# Fitting a minibinder to a Herpetosiphon nuclease-family protein

The surface this binder covers is a patch of beta strands and adjoining loops, where nonpolar side chains mix with polar groups and exposed backbone. It belongs to a PD-(D/E)XK nuclease superfamily protein from Herpetosiphon. The binder, 64 residues long, meets it with its second and third helices.

Target sequence: MSRNTTSGQILESLVEPVLTKNGYVFSAQPIVGQSISGGKHKLDVLITSIATPTMFIPLSLKWQEVSGSAQEKVPFEVIKLIHLVRNNPQLYPYALIVLGGEGWSSIKEFYLKNSLSTYIVDSHLVKIISLDAFITLANRKQI

Starting binder: MSEAELRRRVEAAVREYLRRKGEPSAFNDLIKALEAIVEASGDDSLYPYANKLAMRLRVRYEAQ

Structure prediction before any mutation:
Amino acid sequence: MSRNTTSGQILESLVEPVLTKNGYVFSAQPIVGQSISGGKHKLDVLITSIATPTMFIPLSLKWQEVSGSAQEKVPFEVIKLIHLVRNNPQLYPYALIVLGGEGWSSIKEFYLKNSLSTYIVDSHLVKIISLDAFITLANRKQI
Amino acid sequence: MSEAELRRRVEAAVREYLRRKGEPSAFNDLIKALEAIVEASGDDSLYPYANKLAMRLRVRYEAQ
């Protein structure tokens, strides 16, 4: 039986503790500017780079326990993060999207294989990774 | 909001964080205070710099 888990619960119970365990300084759910769609762009996590402490890594979590709308929203999230990174290249070397939960169709692999790079200019500024890959990067201090 | 008032409010927020550093809520309250200051200024281009300031303070005074 699948349950809906909010992305906020996963941020607090898994993402943030993994960052803390590995010595990352971060800010949870900060407003980072104006969104492409207007209004405020509220980010899930902003992470201080260990390798380059004057720079920060925007992180967006897409969590889906059952099939739902999140999997079709990933391309727009990529565009929002490209906008953020390109407007502040002195602050953001790249951004991360982390995909997690059990509700993804085969489209998850399409995203993880960097397939959006053939459709979206500058999509290389946004790295789409699995939750397991995120944990590995954090443990290696390679965020 | 004038630049002088903006600076004054930012400085007050920073002083309060430094007084409270080490408290569990101190950093989150700093972020919220800086966000309120940027909102009152009407200049959304300031959010990245509010975040930079807060994060650098956290690194300097809470890291290690």

All structures and outcomes here are computational predictions, not experimental measurements. Each candidate makes substitutions in the current lead and is ranked against it, beginning with the starting binder.

## 1. K52L and M55Q

What happens when helix 3 trades a lysine for leucine and a methionine for glutamine?

Result: The candidate ranks higher and becomes the current lead. M55 lay across a patch including target V25, F26 and F56, whereas Q55 hydrogen bonds to the backbone of target T54 and Q90. L52 touches target Q90 and L91, where lysine touched F56 and L91. The binder also shifts, bringing its F27 onto target V25, F26 and F56. Nonpolar packing and backbone bonds may both help, but this pair cannot separate them.

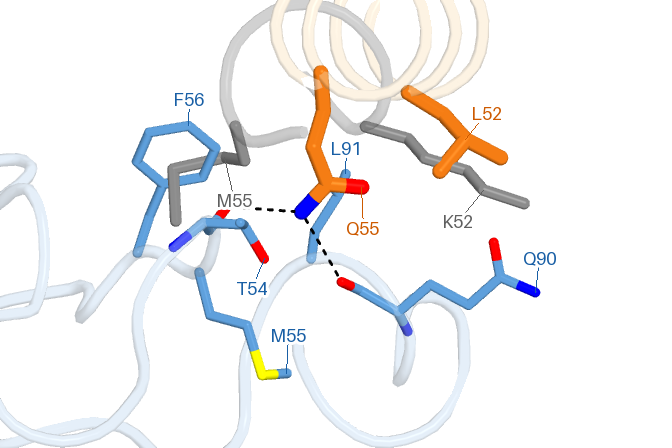
K52L and M55Q near target T54, F56, Q90 and L91, with the old binder laid onto the new pose, old side chains gray, new ones orange and target residues blue. Here and below, any dashes link polar atoms that lie close in one sampled model; the text follows the consensus of the predictions, so the two can differ.

## 2. Y47R

How does arginine compare with tyrosine in helix 3?

Result: It ranks far lower. Y47 rests against target I31, V32 and G33, and with arginine the model finds no reliable placement for the binder. A broad ring probably suits this nonpolar stretch better than a flexible, charged chain.

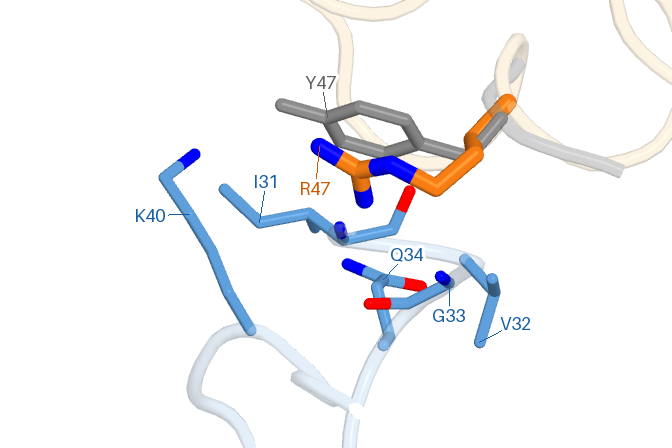
Y47R laid onto the earlier design's pose, beside target I31, V32, G33 and K40.

## 3. E35I

What does isoleucine do in place of a helix 2 glutamate?

Result: The ranking drops sharply. E35 touches target P30 and I31 and hydrogen bonds to the backbone of the latter. Isoleucine cannot make that bond, which may be why the binding geometry becomes uncertain.

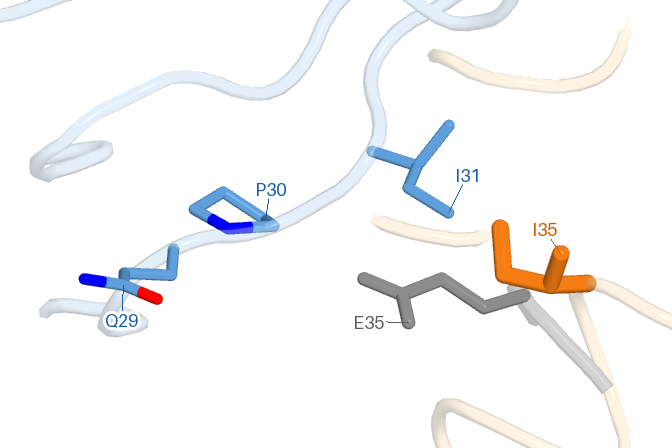
E35I beside target Q29, P30 and I31.

## 4. N51L

How does leucine fare in place of a helix 3 asparagine?

Result: This candidate ranks higher and takes over as the current lead. N51 touched target L91, and leucine keeps that contact while also reaching target F56. A hydrocarbon side chain likely fits these oily neighbours better than an amide does.

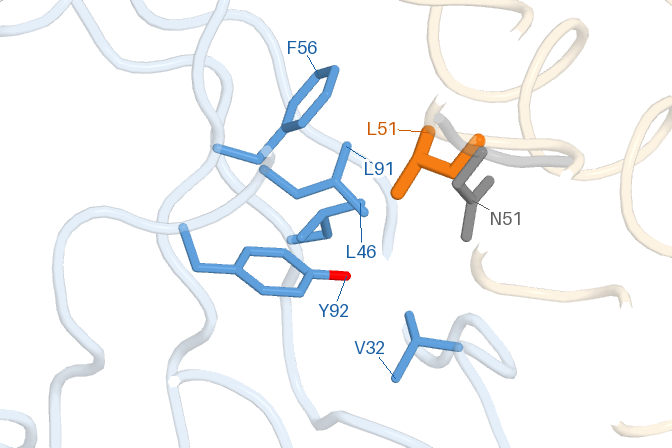
N51L among target L46, F56, L91 and Y92.

## 5. F27W and N28Q

What follows from enlarging two neighbours in helix 2?

Result: The pair ranks lower. F27 covered target V25, F26, S27, T48 and F56; tryptophan keeps V25 and bonds to the F26 backbone. N28 hydrogen bonded to target S27, but Q28 only grazes target F26. The binder moves, losing E35's backbone bond and the salt bridge from its E39 to target K40. The extra bulk may be displacing the helix, though either substitution could be responsible.

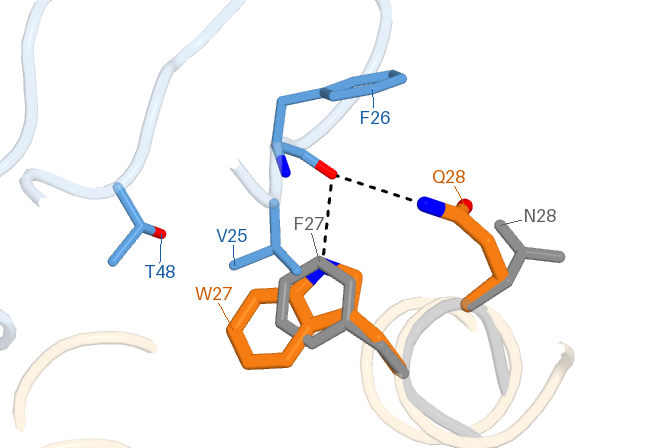
F27W and N28Q near target V25, F26 and T48, with the old binder laid onto the new pose.

## 6. E35R and D44E

What if one acid turns basic and another grows longer?

Result: The design ranks much lower. R35 still touches target I31, but lacks glutamate's backbone bond and puts positive charge near target K40. D44 had a salt bridge with that lysine and touched target Q34, while E44 just brushes target G33. Both changes plausibly spoil the charge pairing around K40.

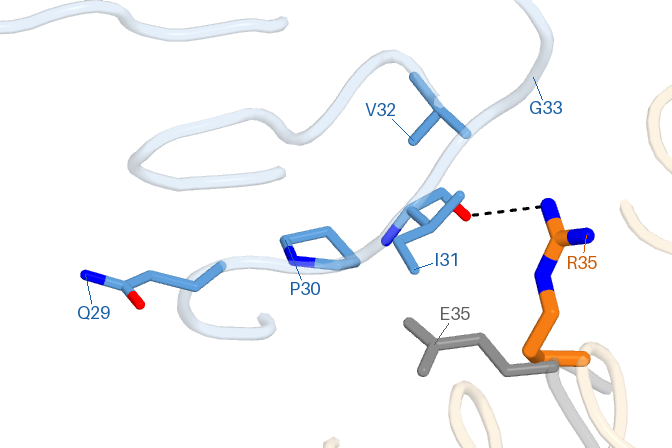
E35R beside target P30, I31, V32 and G33.

## 7. K32R and R58V

What comes of adding an arginine to helix 2 and removing one from helix 3?

Result: The candidate ranks higher, so both substitutions enter the current lead. K32 had no lasting contact, whereas R32 hydrogen bonds to the backbone of target A28, probably helped by its longer reach. Neither arginine nor valine at position 58 holds a contact in this pose. The new bond is an appealing explanation, but R58V may contribute too.

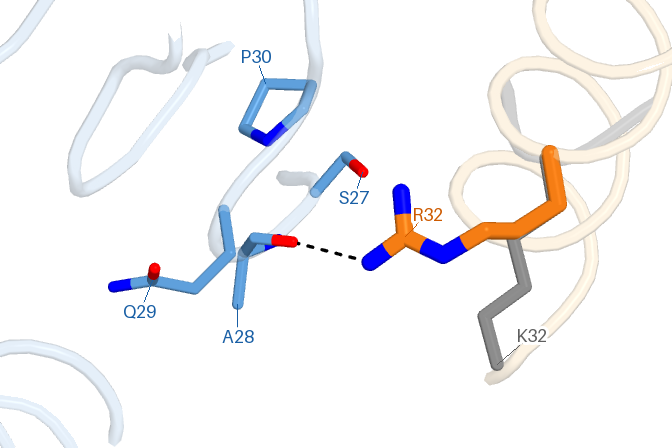
K32R beside target S27, A28, Q29 and P30.

## 8. I31M

How does an unbranched side chain compare at binder position 31?

Result: The ranking is about level, and the current lead stays. Isoleucine touches target S27. Methionine adds target P30 and L46, and binder N28 gains a bond to the target A28 backbone. These extra contacts bring no clear predicted benefit, and the model does not show why.

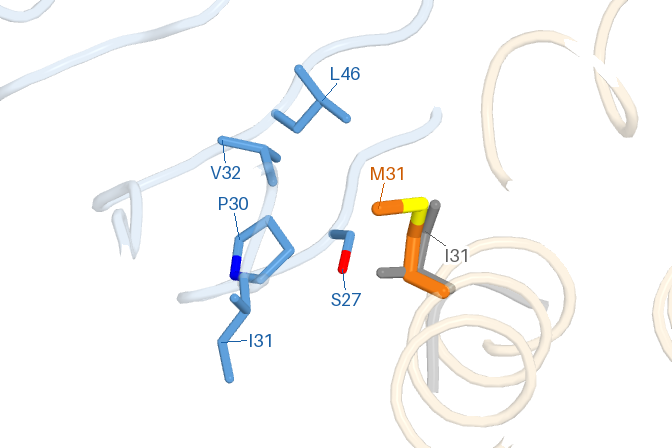
I31M near target S27, P30 and L46.

## 9. D44E and Y47L

How does helix 3 respond to a longer acid and a smaller hydrophobic residue?

Result: This pair ranks far lower. In the current lead, D44 pairs with target K40 and Y47 covers target I31 through G33. The candidate has no dependable pose, so its contacts cannot be read, and neither substitution can be singled out.

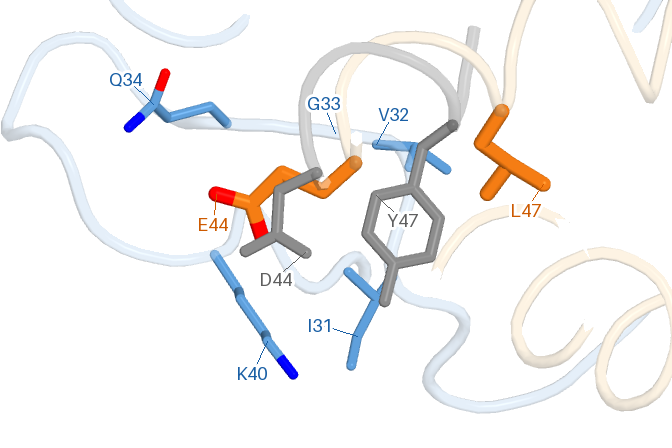
D44E and Y47L near target I31, V32, G33, Q34 and K40.

## 10. Q55M

What happens when position 55 returns to methionine?

Result: The reversion ranks much lower. Methionine touches target T54 and F56, but gives up glutamine's contact with L91 and its bonds to the T54 and Q90 backbone. Binder F27 also loses target T48. This single change supports a role for Q55 in the first candidate's gain, probably through those hydrogen bonds.

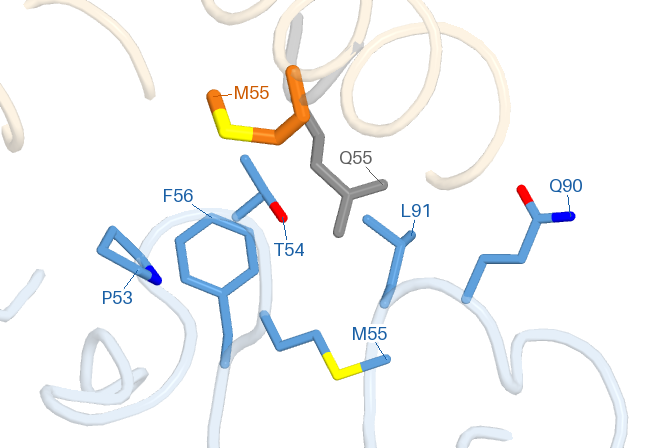
Q55M near target T54, F56, Q90 and L91.

## 11. L52H

What does histidine do at position 52?

Result: It ranks about the same and is not carried forward. Like leucine, it lies against target Q90 and L91, and it adds a hydrogen bond to Q90. The cost of taking a polar ring out of water may offset that bond.

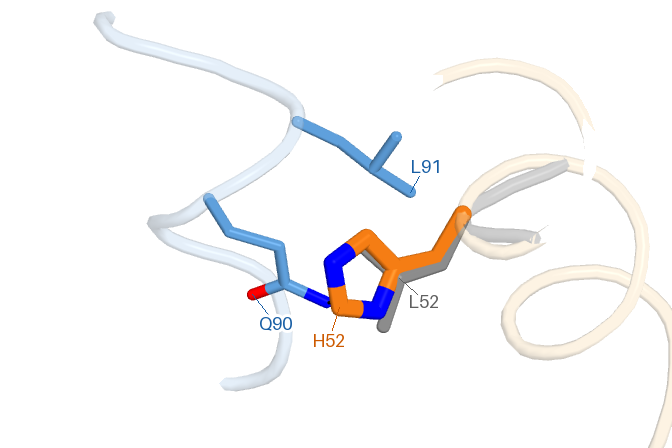
L52H beside target Q90 and L91.

## 12. F27H

How does a smaller, polar ring compare with phenylalanine?

Result: The ranking falls steeply. H27 touches target T20 and F26 and bonds to the F26 backbone, leaving behind V25, S27, T48 and F56. Binder N28 and R32 lose their hydrogen bonds as well. As with tryptophan, a backbone bond apparently cannot replace phenylalanine's fit.

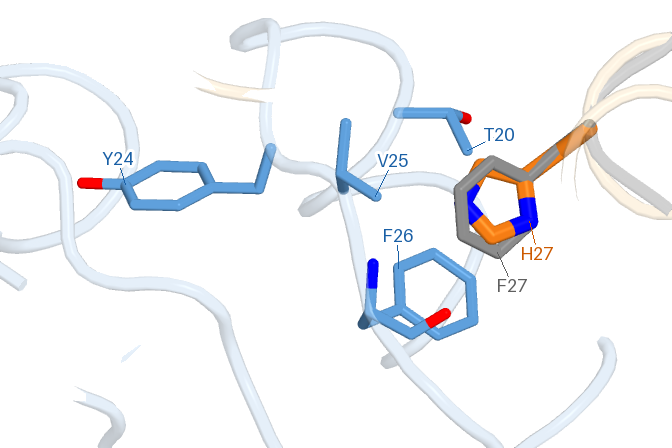
F27H near target T20, V25 and F26, with the old binder laid onto the new pose.

## 13. N28Q and Y47L

What do these two substitutions do when combined?

Result: Together they rank far lower. Q28 keeps asparagine's bond to target S27 and adds one to the target A28 backbone. L47 touches the same target I31, V32 and G33 as tyrosine, while binder D44 loses target Q34. The contacts hardly explain so large a drop. Leucine may cover the stretch less fully, but N28Q could share the blame.

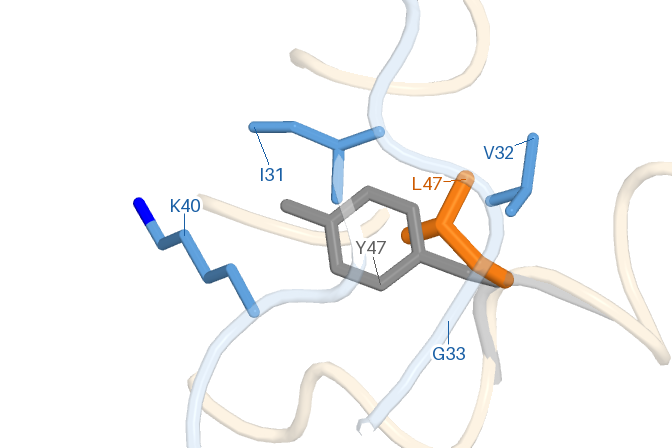
Y47L beside target I31, V32, G33 and K40.

## 14. Y47E and P48H

How do glutamate and histidine fare side by side in helix 3?

Result: The candidate ranks much lower. Y47 covered target I31 through G33 and P48 touched G33, but the model now cannot settle on a binding arrangement. Charge on that nonpolar stretch is a likely problem, and losing proline could also alter the helix.

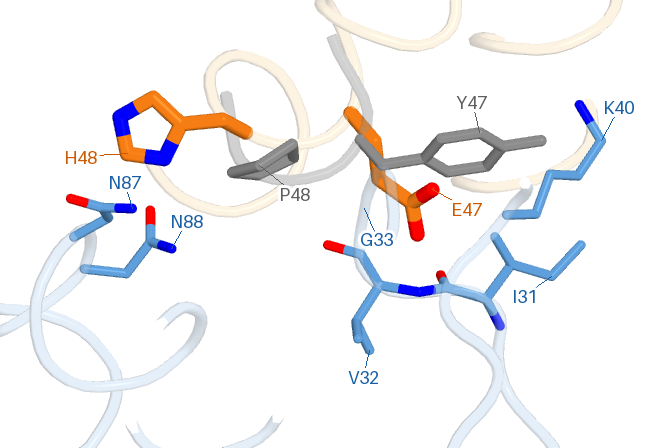
Y47E and P48H laid onto the earlier design's pose, near target I31, V32, G33 and N88.

## 15. R32W and L52M

What happens with tryptophan in helix 2 and methionine in helix 3?

Result: This design ranks far below the current lead. W32 keeps arginine's bond to the target A28 backbone and also touches target R3. M52 retains target Q90 but loses leucine's contact with L91. That loss or tryptophan's bulk may matter, though the contacts leave the size of the drop unexplained.

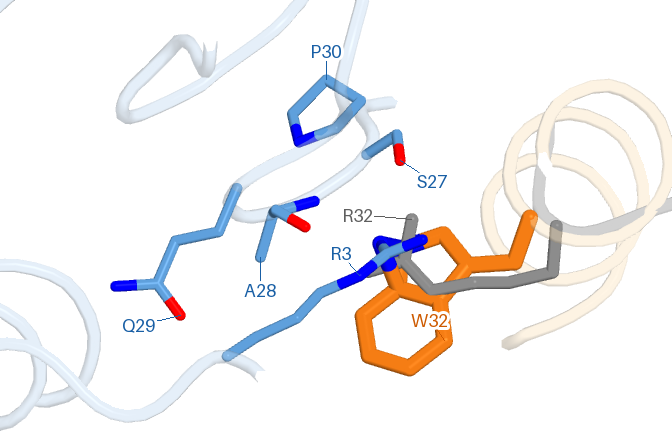
R32W near target R3, S27, A28 and P30.

## 16. R32E and V59A

What follows from reversing one charge and trimming a valine?

Result: The pair ranks lower. Glutamate cannot donate a hydrogen bond as arginine does to the target A28 backbone, and it makes no stable contact. Alanine loses valine's contact with target T54. Either loss could account for the decline.

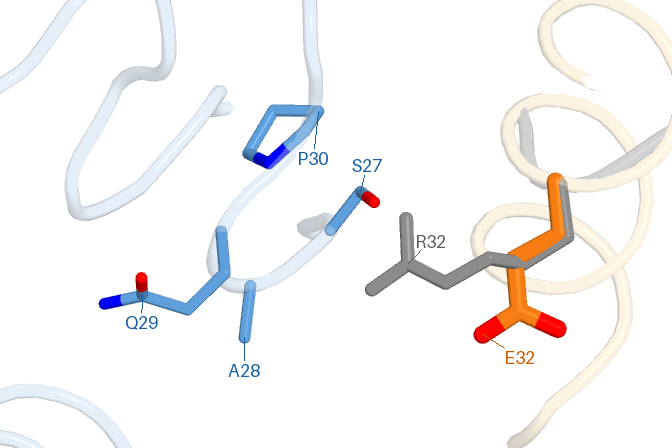
R32E beside target S27, A28, Q29 and P30.

## The final design

Candidate 7 is the best overall, carrying K32R, N51L, K52L, M55Q and R58V. It ranks far higher than the starting binder, and its interface is predicted with confidence.

Final binder: MSEAELRRRVEAAVREYLRRKGEPSAFNDLIRALEAIVEASGDDSLYPYALLLAQRLVVRYEAQ

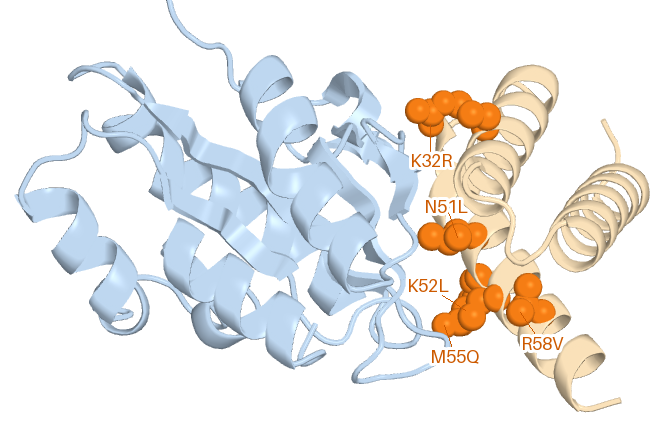
The whole final complex, with the target pale blue, the binder pale orange and side chains that differ from the start as orange spheres.

## What this target wants

The predictions favor nonpolar side chains in particular places: F27 over target V25, F26, T48 and F56, Y47 along target I31 through G33, and L51 against target F56 and L91. Binder position 52 accepts leucine or histidine, and position 31 isoleucine or methionine.

They also favor polar side chains that meet exposed backbone, most clearly E35 at target I31 and Q55 at target T54 and Q90. R32 at target A28, N28 at target S27, and the acids E39 and D44 at target K40 belong to the best model, though none was tested alone.

The substitutions to avoid, on these predictions, are histidine at 27, isoleucine at 35 and methionine at 55. Positive charge near target K40 also looks unfavorable, and every candidate that replaces Y47 ranks far lower. Extra contacts alone do not reliably improve predicted binding.